Interviewer: The target is the citrate lyase acyl carrier protein from Synergistales.

Target sequence: MIQKRRGQAGSLESCDALVIVELSDDEKGLLLDLDSPSLLSYEEDMKNAVIDTLSSLGVADALVKVQDRGSLDCTLRARVETAVRRALSTQKNGEMR

Starting binder: MSEKQRVIYRILESSGSDKLYDLLIAFYKKKKGKASEKEFKKRAEKYLKKAQKIVEKNPYSPEQKANVFLVLADLVLDEFGLDLKEFIEFLKQ

Structure prediction before any mutation:
Amino acid sequence: MIQKRRGQAGSLESCDALVIVELSDDEKGLLLDLDSPSLLSYEEDMKNAVIDTLSSLGVADALVKVQDRGSLDCTLRARVETAVRRALSTQKNGEMR
Amino acid sequence: MSEKQRVIYRILESSGSDKLYDLLIAFYKKKKGKASEKEFKKRAEKYLKKAQKIVEKNPYSPEQKANVFLVLADLVLDEFGLDLKEFIEFLKQ
């Protein structure tokens, strides 16, 4: 089976975040690439949102790229969750919304 | 405000979150019939109540409020294999 271990959710629209998750089997833990106009004030909050969401879904090893456009905490968490679930499903891997 | 946010905002402003719930159920029935309808109803109710609590506790703009409902609706739709873009098109009809 071709390894389709990538999922994507969200958009670059205002108040949203585009999240790409690539699940890893190399046991290097979380690799997070976070691009946000809010980094100076909210970097740790955003990192925690990603970490908490991955932990709740049982994901320990992933590359996560976030392109944030002013997302709320609940928005970021939702996009990470959807991207992870899509990465776990071959039917939704790589889909853009 | 995006097109998706604008569609959601108009429903919330004119009719409230109860109407958005009814529209989610109608869309589910159109796409999936009665299969797992009871489970979808429970999940949709849970997420829309969560969205309502979030917007009640925070001084969010209309765009931010619409986004909260949009993303939680997206979550429940995705859990049941349904597409948000198709739901937005359904709402525009």

All structures and binding outcomes here are computed predictions, not measurements.

In the first trial, does the binder mutation Tyr60→His enhance binding?

Designer: No, predicted binding is diminished. Tyr60 sits in a binder loop and rests against the target's Leu72. The histidine variant has no reliably modelled pose, so I can only infer that a smaller, more polar ring covers that leucine less well.

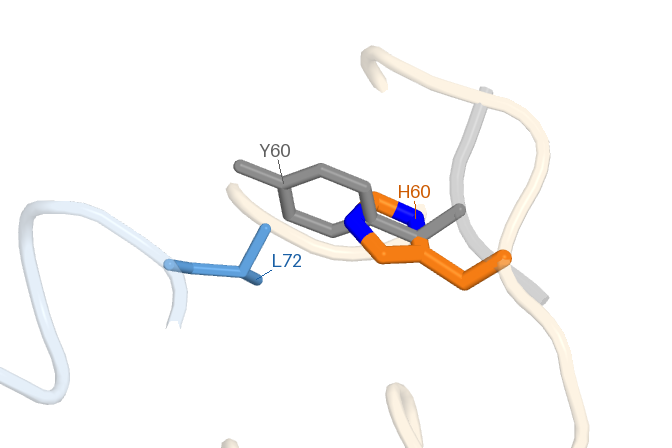
Tyr60→His near target Leu72, with the old side chain gray, the new one orange and target residues blue. The close-ups each come from a single predicted structure, whose polar contacts are dashed; some don't hold up in repeat predictions, and the text doesn't count them.

Interviewer: Does Gln64→Phe impair binding?

Designer: Yes, the prediction is impaired binding. Gln64, on the binder's fourth helix, also lies against target Leu72. Phenylalanine might seem a natural partner for leucine, but the variant can't be placed with confidence. Perhaps the rigid ring fits poorly where a flexible side chain sits.

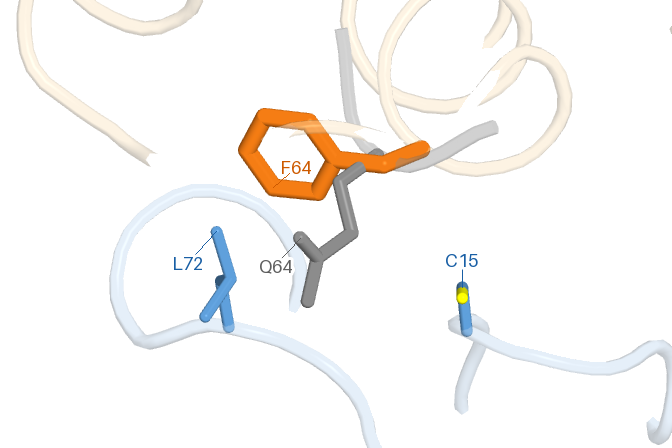
Gln64→Phe beside target Cys15 and Leu72.

Interviewer: Is Val68→Pro/Asp78→Ala something I'd regret ordering?

Designer: Probably; modelled binding gets worse. On the fourth helix, Val68 touches target Cys74 and Asp78 forms a salt bridge with target Arg86. The new contacts are uncertain. Proline tends to disrupt helices and alanine can't form the bridge, but this trial doesn't separate those effects.

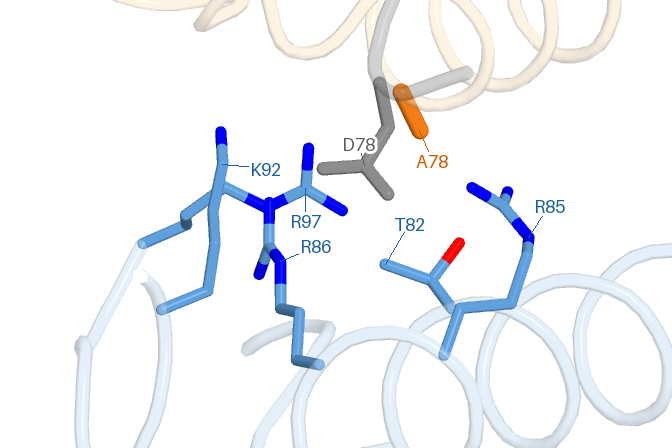
Asp78→Ala laid onto the parent's pose, near target Thr82, Arg85 and Arg86.

Interviewer: Does Lys4→His/Glu63→Arg/Glu79→Lys reduce binding?

Designer: Yes, it's predicted to. Lys4, on the binder's first helix, grazes target Glu13. On the fourth helix, Glu63 hydrogen-bonds to target Ser14 and touches Cys15, while Glu79 sits near the like-charged target Glu81. Lysine could ease that repulsion, yet the combination yields no dependable pose.

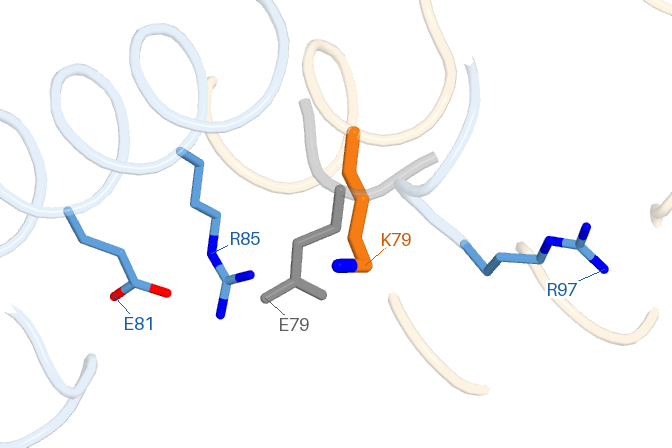
Glu79→Lys with target Glu81, Arg85 and Arg97.

Interviewer: Is binding enhanced by Val71→Trp/Asp74→Glu/Gly81→Asp?

Designer: No, computed binding is diminished. The binder's Val71, midway along the fourth helix, nestles against target Thr75 and Arg79, and its Asp74 pairs with that arginine. Gly81, in a binder loop, has no lasting contact. Tryptophan may crowd the site, or the longer glutamate may misalign the salt bridge; the new arrangement is unresolved.

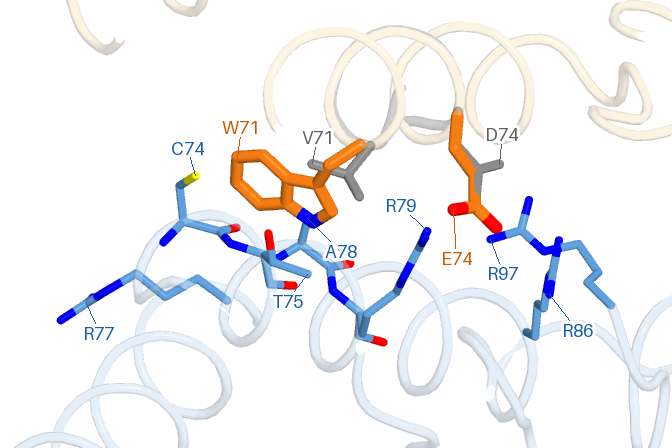
Val71→Trp/Asp74→Glu laid onto the parent's pose, near target Thr75, Ala78, Arg79 and Arg86.

Interviewer: Does Glu79→Asp/Leu82→His impair binding?

Designer: No; predicted binding is left about the same, and the parent stays. The shorter Asp79 loses the close approach to target Glu81 and just brushes Arg85. Binder position 82, in a loop, makes no steady contact either way. Easing that repulsion brings no evident gain here.

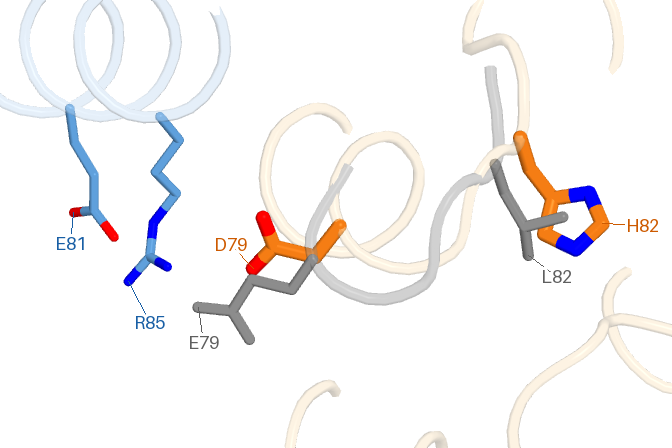
Glu79→Asp/Leu82→His with target Glu81 and Arg85.

Interviewer: Would I regret ordering Glu63→Arg alone?

Designer: Probably; binding is expected to get worse. This isolates the glutamate that engages target Ser14 and Cys15. No trustworthy pose emerges, but arginine is longer, oppositely charged and unable to accept a hydrogen bond as glutamate does, which may explain the loss.

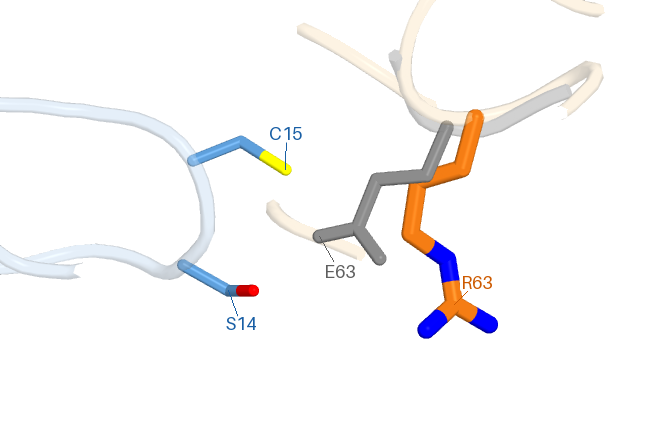
Glu63→Arg laid onto the parent's pose, beside target Ser14 and Cys15.

Interviewer: Does Tyr60→Ser/Glu79→His reduce binding?

Designer: Yes, it reduces modelled binding. Serine removes the ring lying on target Leu72, and histidine replaces the acid near target Glu81. Neither can be placed reliably. Both substitutions at binder position 60 are consistent with the tyrosine mattering, though this one comes with a second mutation.

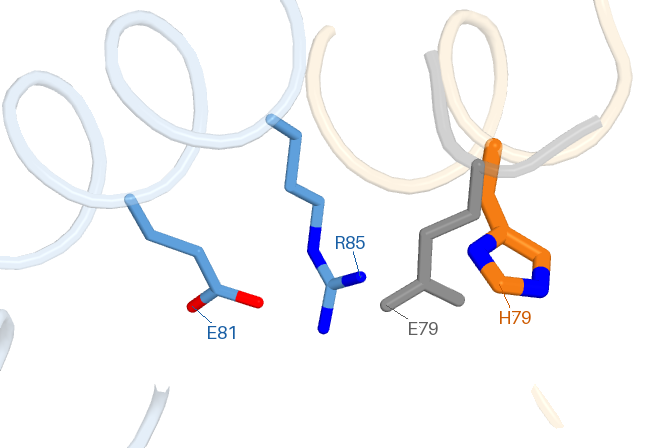
Glu79→His near target Glu81 and Arg85.

Interviewer: Is binding enhanced by Asp74→Phe/Glu79→Gln?

Designer: No, it's predicted to be diminished, and the pose becomes uncertain. Phenylalanine can't replace Asp74's salt bridge to target Arg79, while glutamine neutralizes the charge near target Glu81. I suspect the lost bridge, although the pair doesn't establish that.

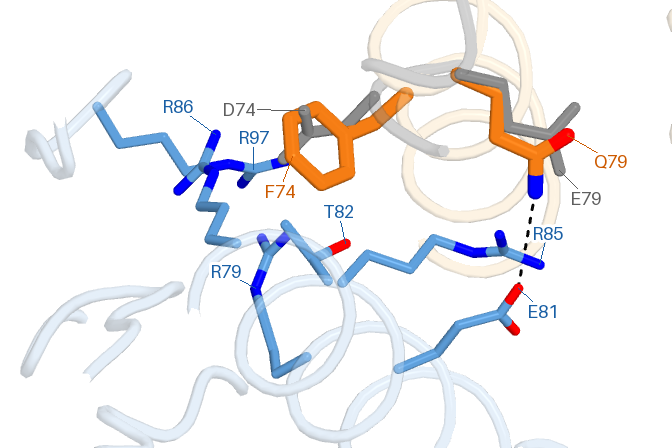
Asp74→Phe/Glu79→Gln with target Arg79, Glu81, Arg85 and Arg86.

Interviewer: Does Asp83→Gly impair binding?

Designer: No; computed binding is essentially intact. Neither residue at this binder loop position keeps in touch with the target, so there's apparently little to lose or gain. The mutation isn't carried forward.

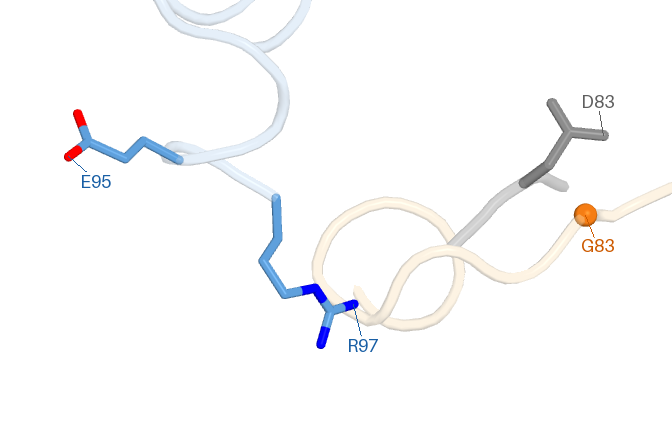
Asp83→Gly with target Glu95 and Arg97.

Interviewer: Binding-wise, would I regret Asp74→Asn/Asp78→Leu?

Designer: Probably; predicted binding worsens. These binder aspartates pair with target Arg79 and Arg86, respectively, and the variant finds no convincing pose. Asparagine keeps roughly the shape of aspartate, but both charges disappear, plausibly leaving a poorer match for this basic stretch of target helix.

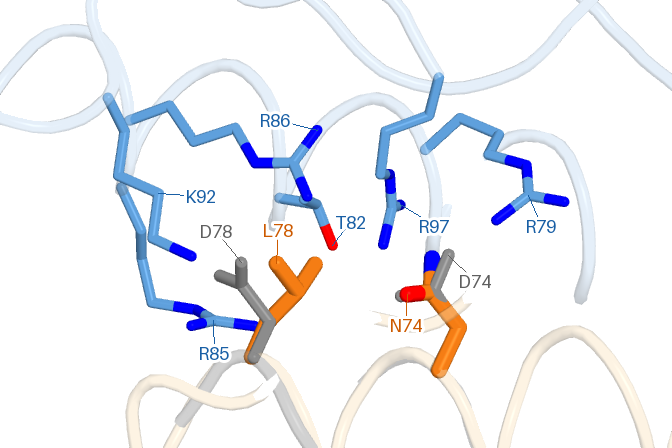
Asp74→Asn/Asp78→Leu laid onto the parent's pose, near target Arg79, Thr82, Arg85 and Arg86.

Interviewer: Does Val71→Ile/Asp78→Gln reduce binding?

Designer: Yes, according to the prediction. Isoleucine adds bulk where valine meets target Thr75 and Arg79, and glutamine gives up the salt bridge to target Arg86. With the new geometry unclear, either could contribute.

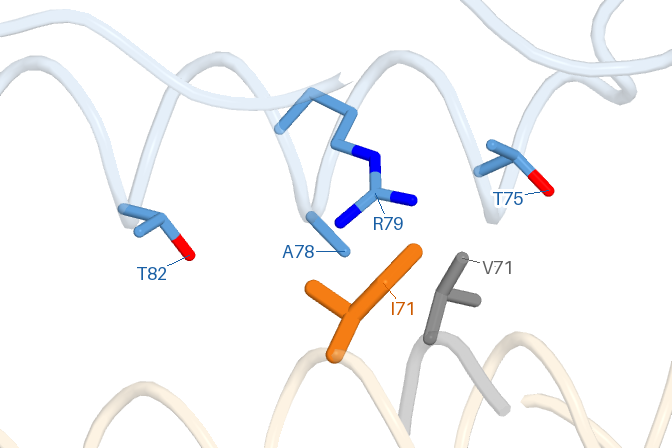
Val71→Ile among target Thr75, Ala78, Arg79 and Thr82.

Interviewer: Is binding enhanced by Gln5→Tyr?

Designer: Yes, predicted binding is enhanced, and this variant becomes the parent. Gln5, on the first helix, hydrogen-bonds to the backbone of target Ser14, and tyrosine keeps that bond. Its ring may offer a firmer, broader surface to the target loop. The contacts don't really explain the gain, though: the new one puts binder Lys4 near the like-charged target Arg79.

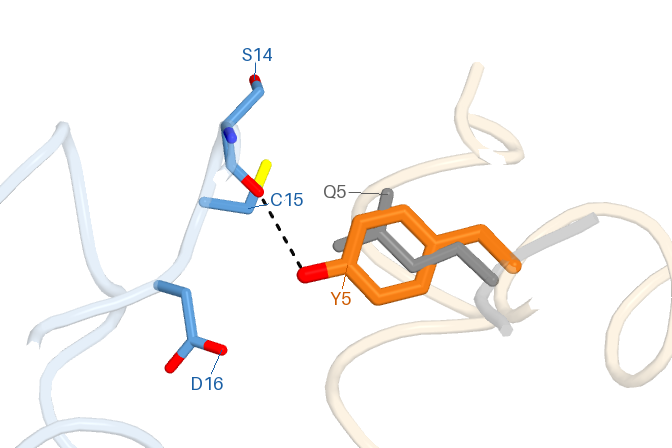
Gln5→Tyr beside target Ser14, Cys15 and Asp16.

Interviewer: Does Leu75→Ile/Asp78→Phe/Glu79→Phe impair this parent's binding?

Designer: Yes, modelled binding is severely impaired. In the parent's fourth helix, Leu75 lies against target Ala78 and Glu81. Binder Asp78 touches target Thr82 and bridges to Arg86, and binder Glu79 now both touches and bridges to target Arg85. The variant has no credible placement. Two bulky rings replacing salt bridges, alongside a differently branched side chain, probably suit this charged surface poorly.

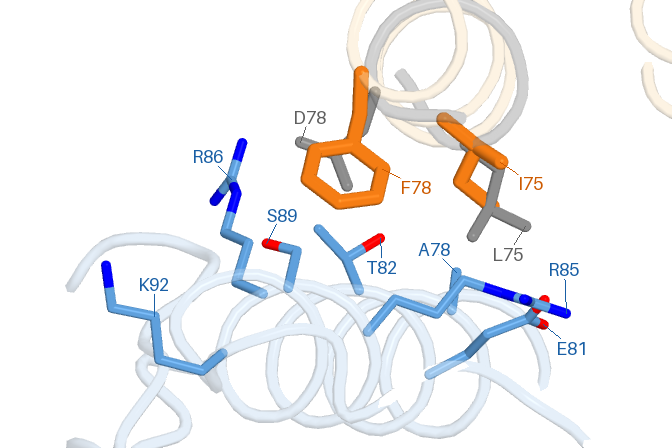
Leu75→Ile/Asp78→Phe with target Ala78, Glu81, Thr82, Arg85 and Arg86.

Interviewer: Is Lys4→Ala/Val71→Ile/Asp78→Phe an order I'd regret?

Designer: Probably; predicted binding gets far worse. In this parent, Lys4 forms salt bridges with target Glu13 and Asp16, despite lying near target Arg79. Alanine forfeits those, phenylalanine forfeits the bridge to target Arg86, and isoleucine again enlarges the side chain facing target Thr75. The pose is unresolved, and I can't apportion the loss.

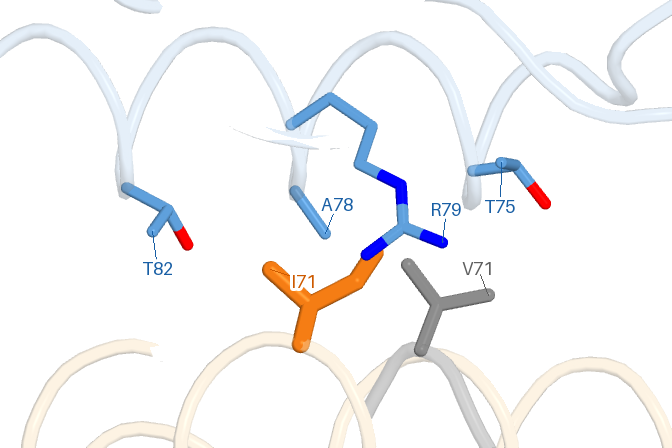
Val71→Ile near target Thr75, Ala78, Arg79 and Thr82.

Interviewer: Does Asn67→Ser/Glu79→Gln reduce binding?

Designer: No, it greatly increases predicted binding, and both mutations join Tyr5 in the parent. Asn67, on the fourth helix, rests on target Cys15 and hydrogen-bonds to its backbone and to target Thr75. Serine only skims those residues and target Leu72. Gln79 still leans on target Arg85 but loses the salt bridge.

These lighter contacts don't account for the gain. A smaller residue at 67 might let the helix seat more comfortably, and a neutral one at 79 might suit the mixed charges of target Glu81 and Arg85. Neither earns the credit alone, and Glu79→Gln also appears in the losing pair with Asp74→Phe.

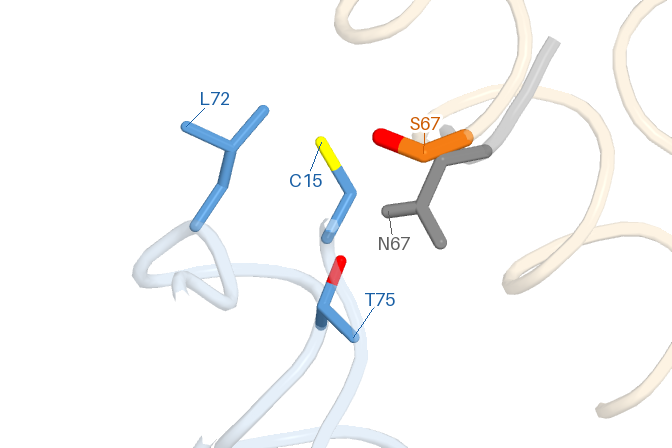
Asn67→Ser with target Cys15, Leu72 and Thr75.

Interviewer: Is binding enhanced by Ile54→Ala/Val71→Ala/Asp78→Ala?

Designer: Yes, computed binding is enhanced, and all three are kept. Ala54, on the binder's third helix, retains isoleucine's contact with target Cys74, and Ala71 still meets target Thr75 and Arg79. The binder's Ala78 gives up the salt bridge and only grazes target Thr82 and Arg86. Meanwhile, binder Ser67 settles against target Cys15 and gains hydrogen bonds to its backbone and to Thr75, although binder Tyr5 loses its packing against that cysteine.

My inference is that smaller side chains let the fourth helix fit more closely, though no single mutation is isolated. The Asp78 bridge is evidently dispensable in this setting, which cautions against blaming it for the earlier losses.

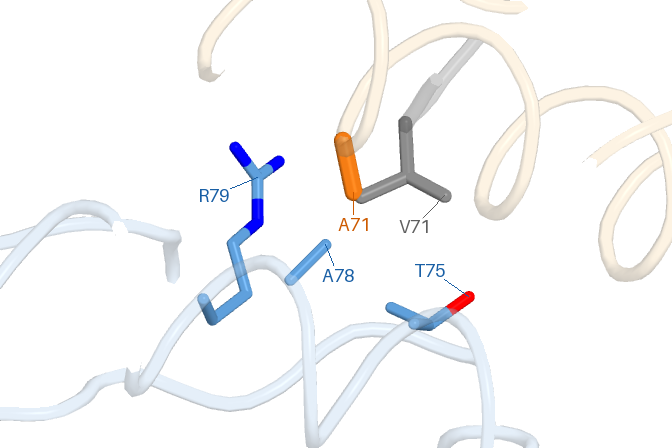
Val71→Ala beside target Thr75, Ala78 and Arg79.

Interviewer: Which design is best overall?

Designer: The one carrying Gln5→Tyr/Ile54→Ala/Asn67→Ser/Val71→Ala/Asp78→Ala/Glu79→Gln. It's predicted to bind far better than the starting binder, with a confidently modelled interface.

Final sequence: MSEKYRVIYRILESSGSDKLYDLLIAFYKKKKGKASEKEFKKRAEKYLKKAQKAVEKNPYSPEQKASVFLALADLVLAQFGLDLKEFIEFLKQ

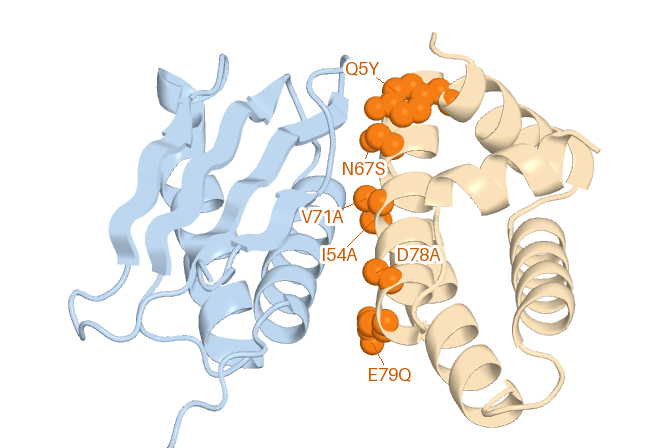
The whole final complex, with the target pale blue, the binder pale orange and side chains that differ from the start as orange spheres.

Interviewer: What does this target want from a binder?

Designer: The predictions favor an interface carried by the binder's fourth helix, with small residues at its center. Ser67 supplies hydrogen bonds to target Cys15 and Thr75, and Ala71 fits against target Thr75 and Arg79. Around them, binder Tyr60, Gln64 and Val68 cover target Leu72, binder Ala54 and Val68 meet target Cys74, and binder Leu75 lies on target Glu81 and Thr82.

For the target's Glu13 and Ser14 loop, they favor polar partners: tyrosine at binder position 5 and glutamate at 63, each supported by a single mutation, with Ser2 and Lys4 engaging Glu13. Along the target's charged helix, the best design keeps an acid at binder position 74 for Arg79 and Arg86, while binder positions 78 and 79 can be neutral.

The predictions argue against histidine at binder position 60, arginine at 63 and phenylalanine at 64. More tentatively, because the evidence comes from combined mutations, they disfavor proline at 68, anything larger than valine at 71, losing the charge at 74 and an aromatic ring at 78.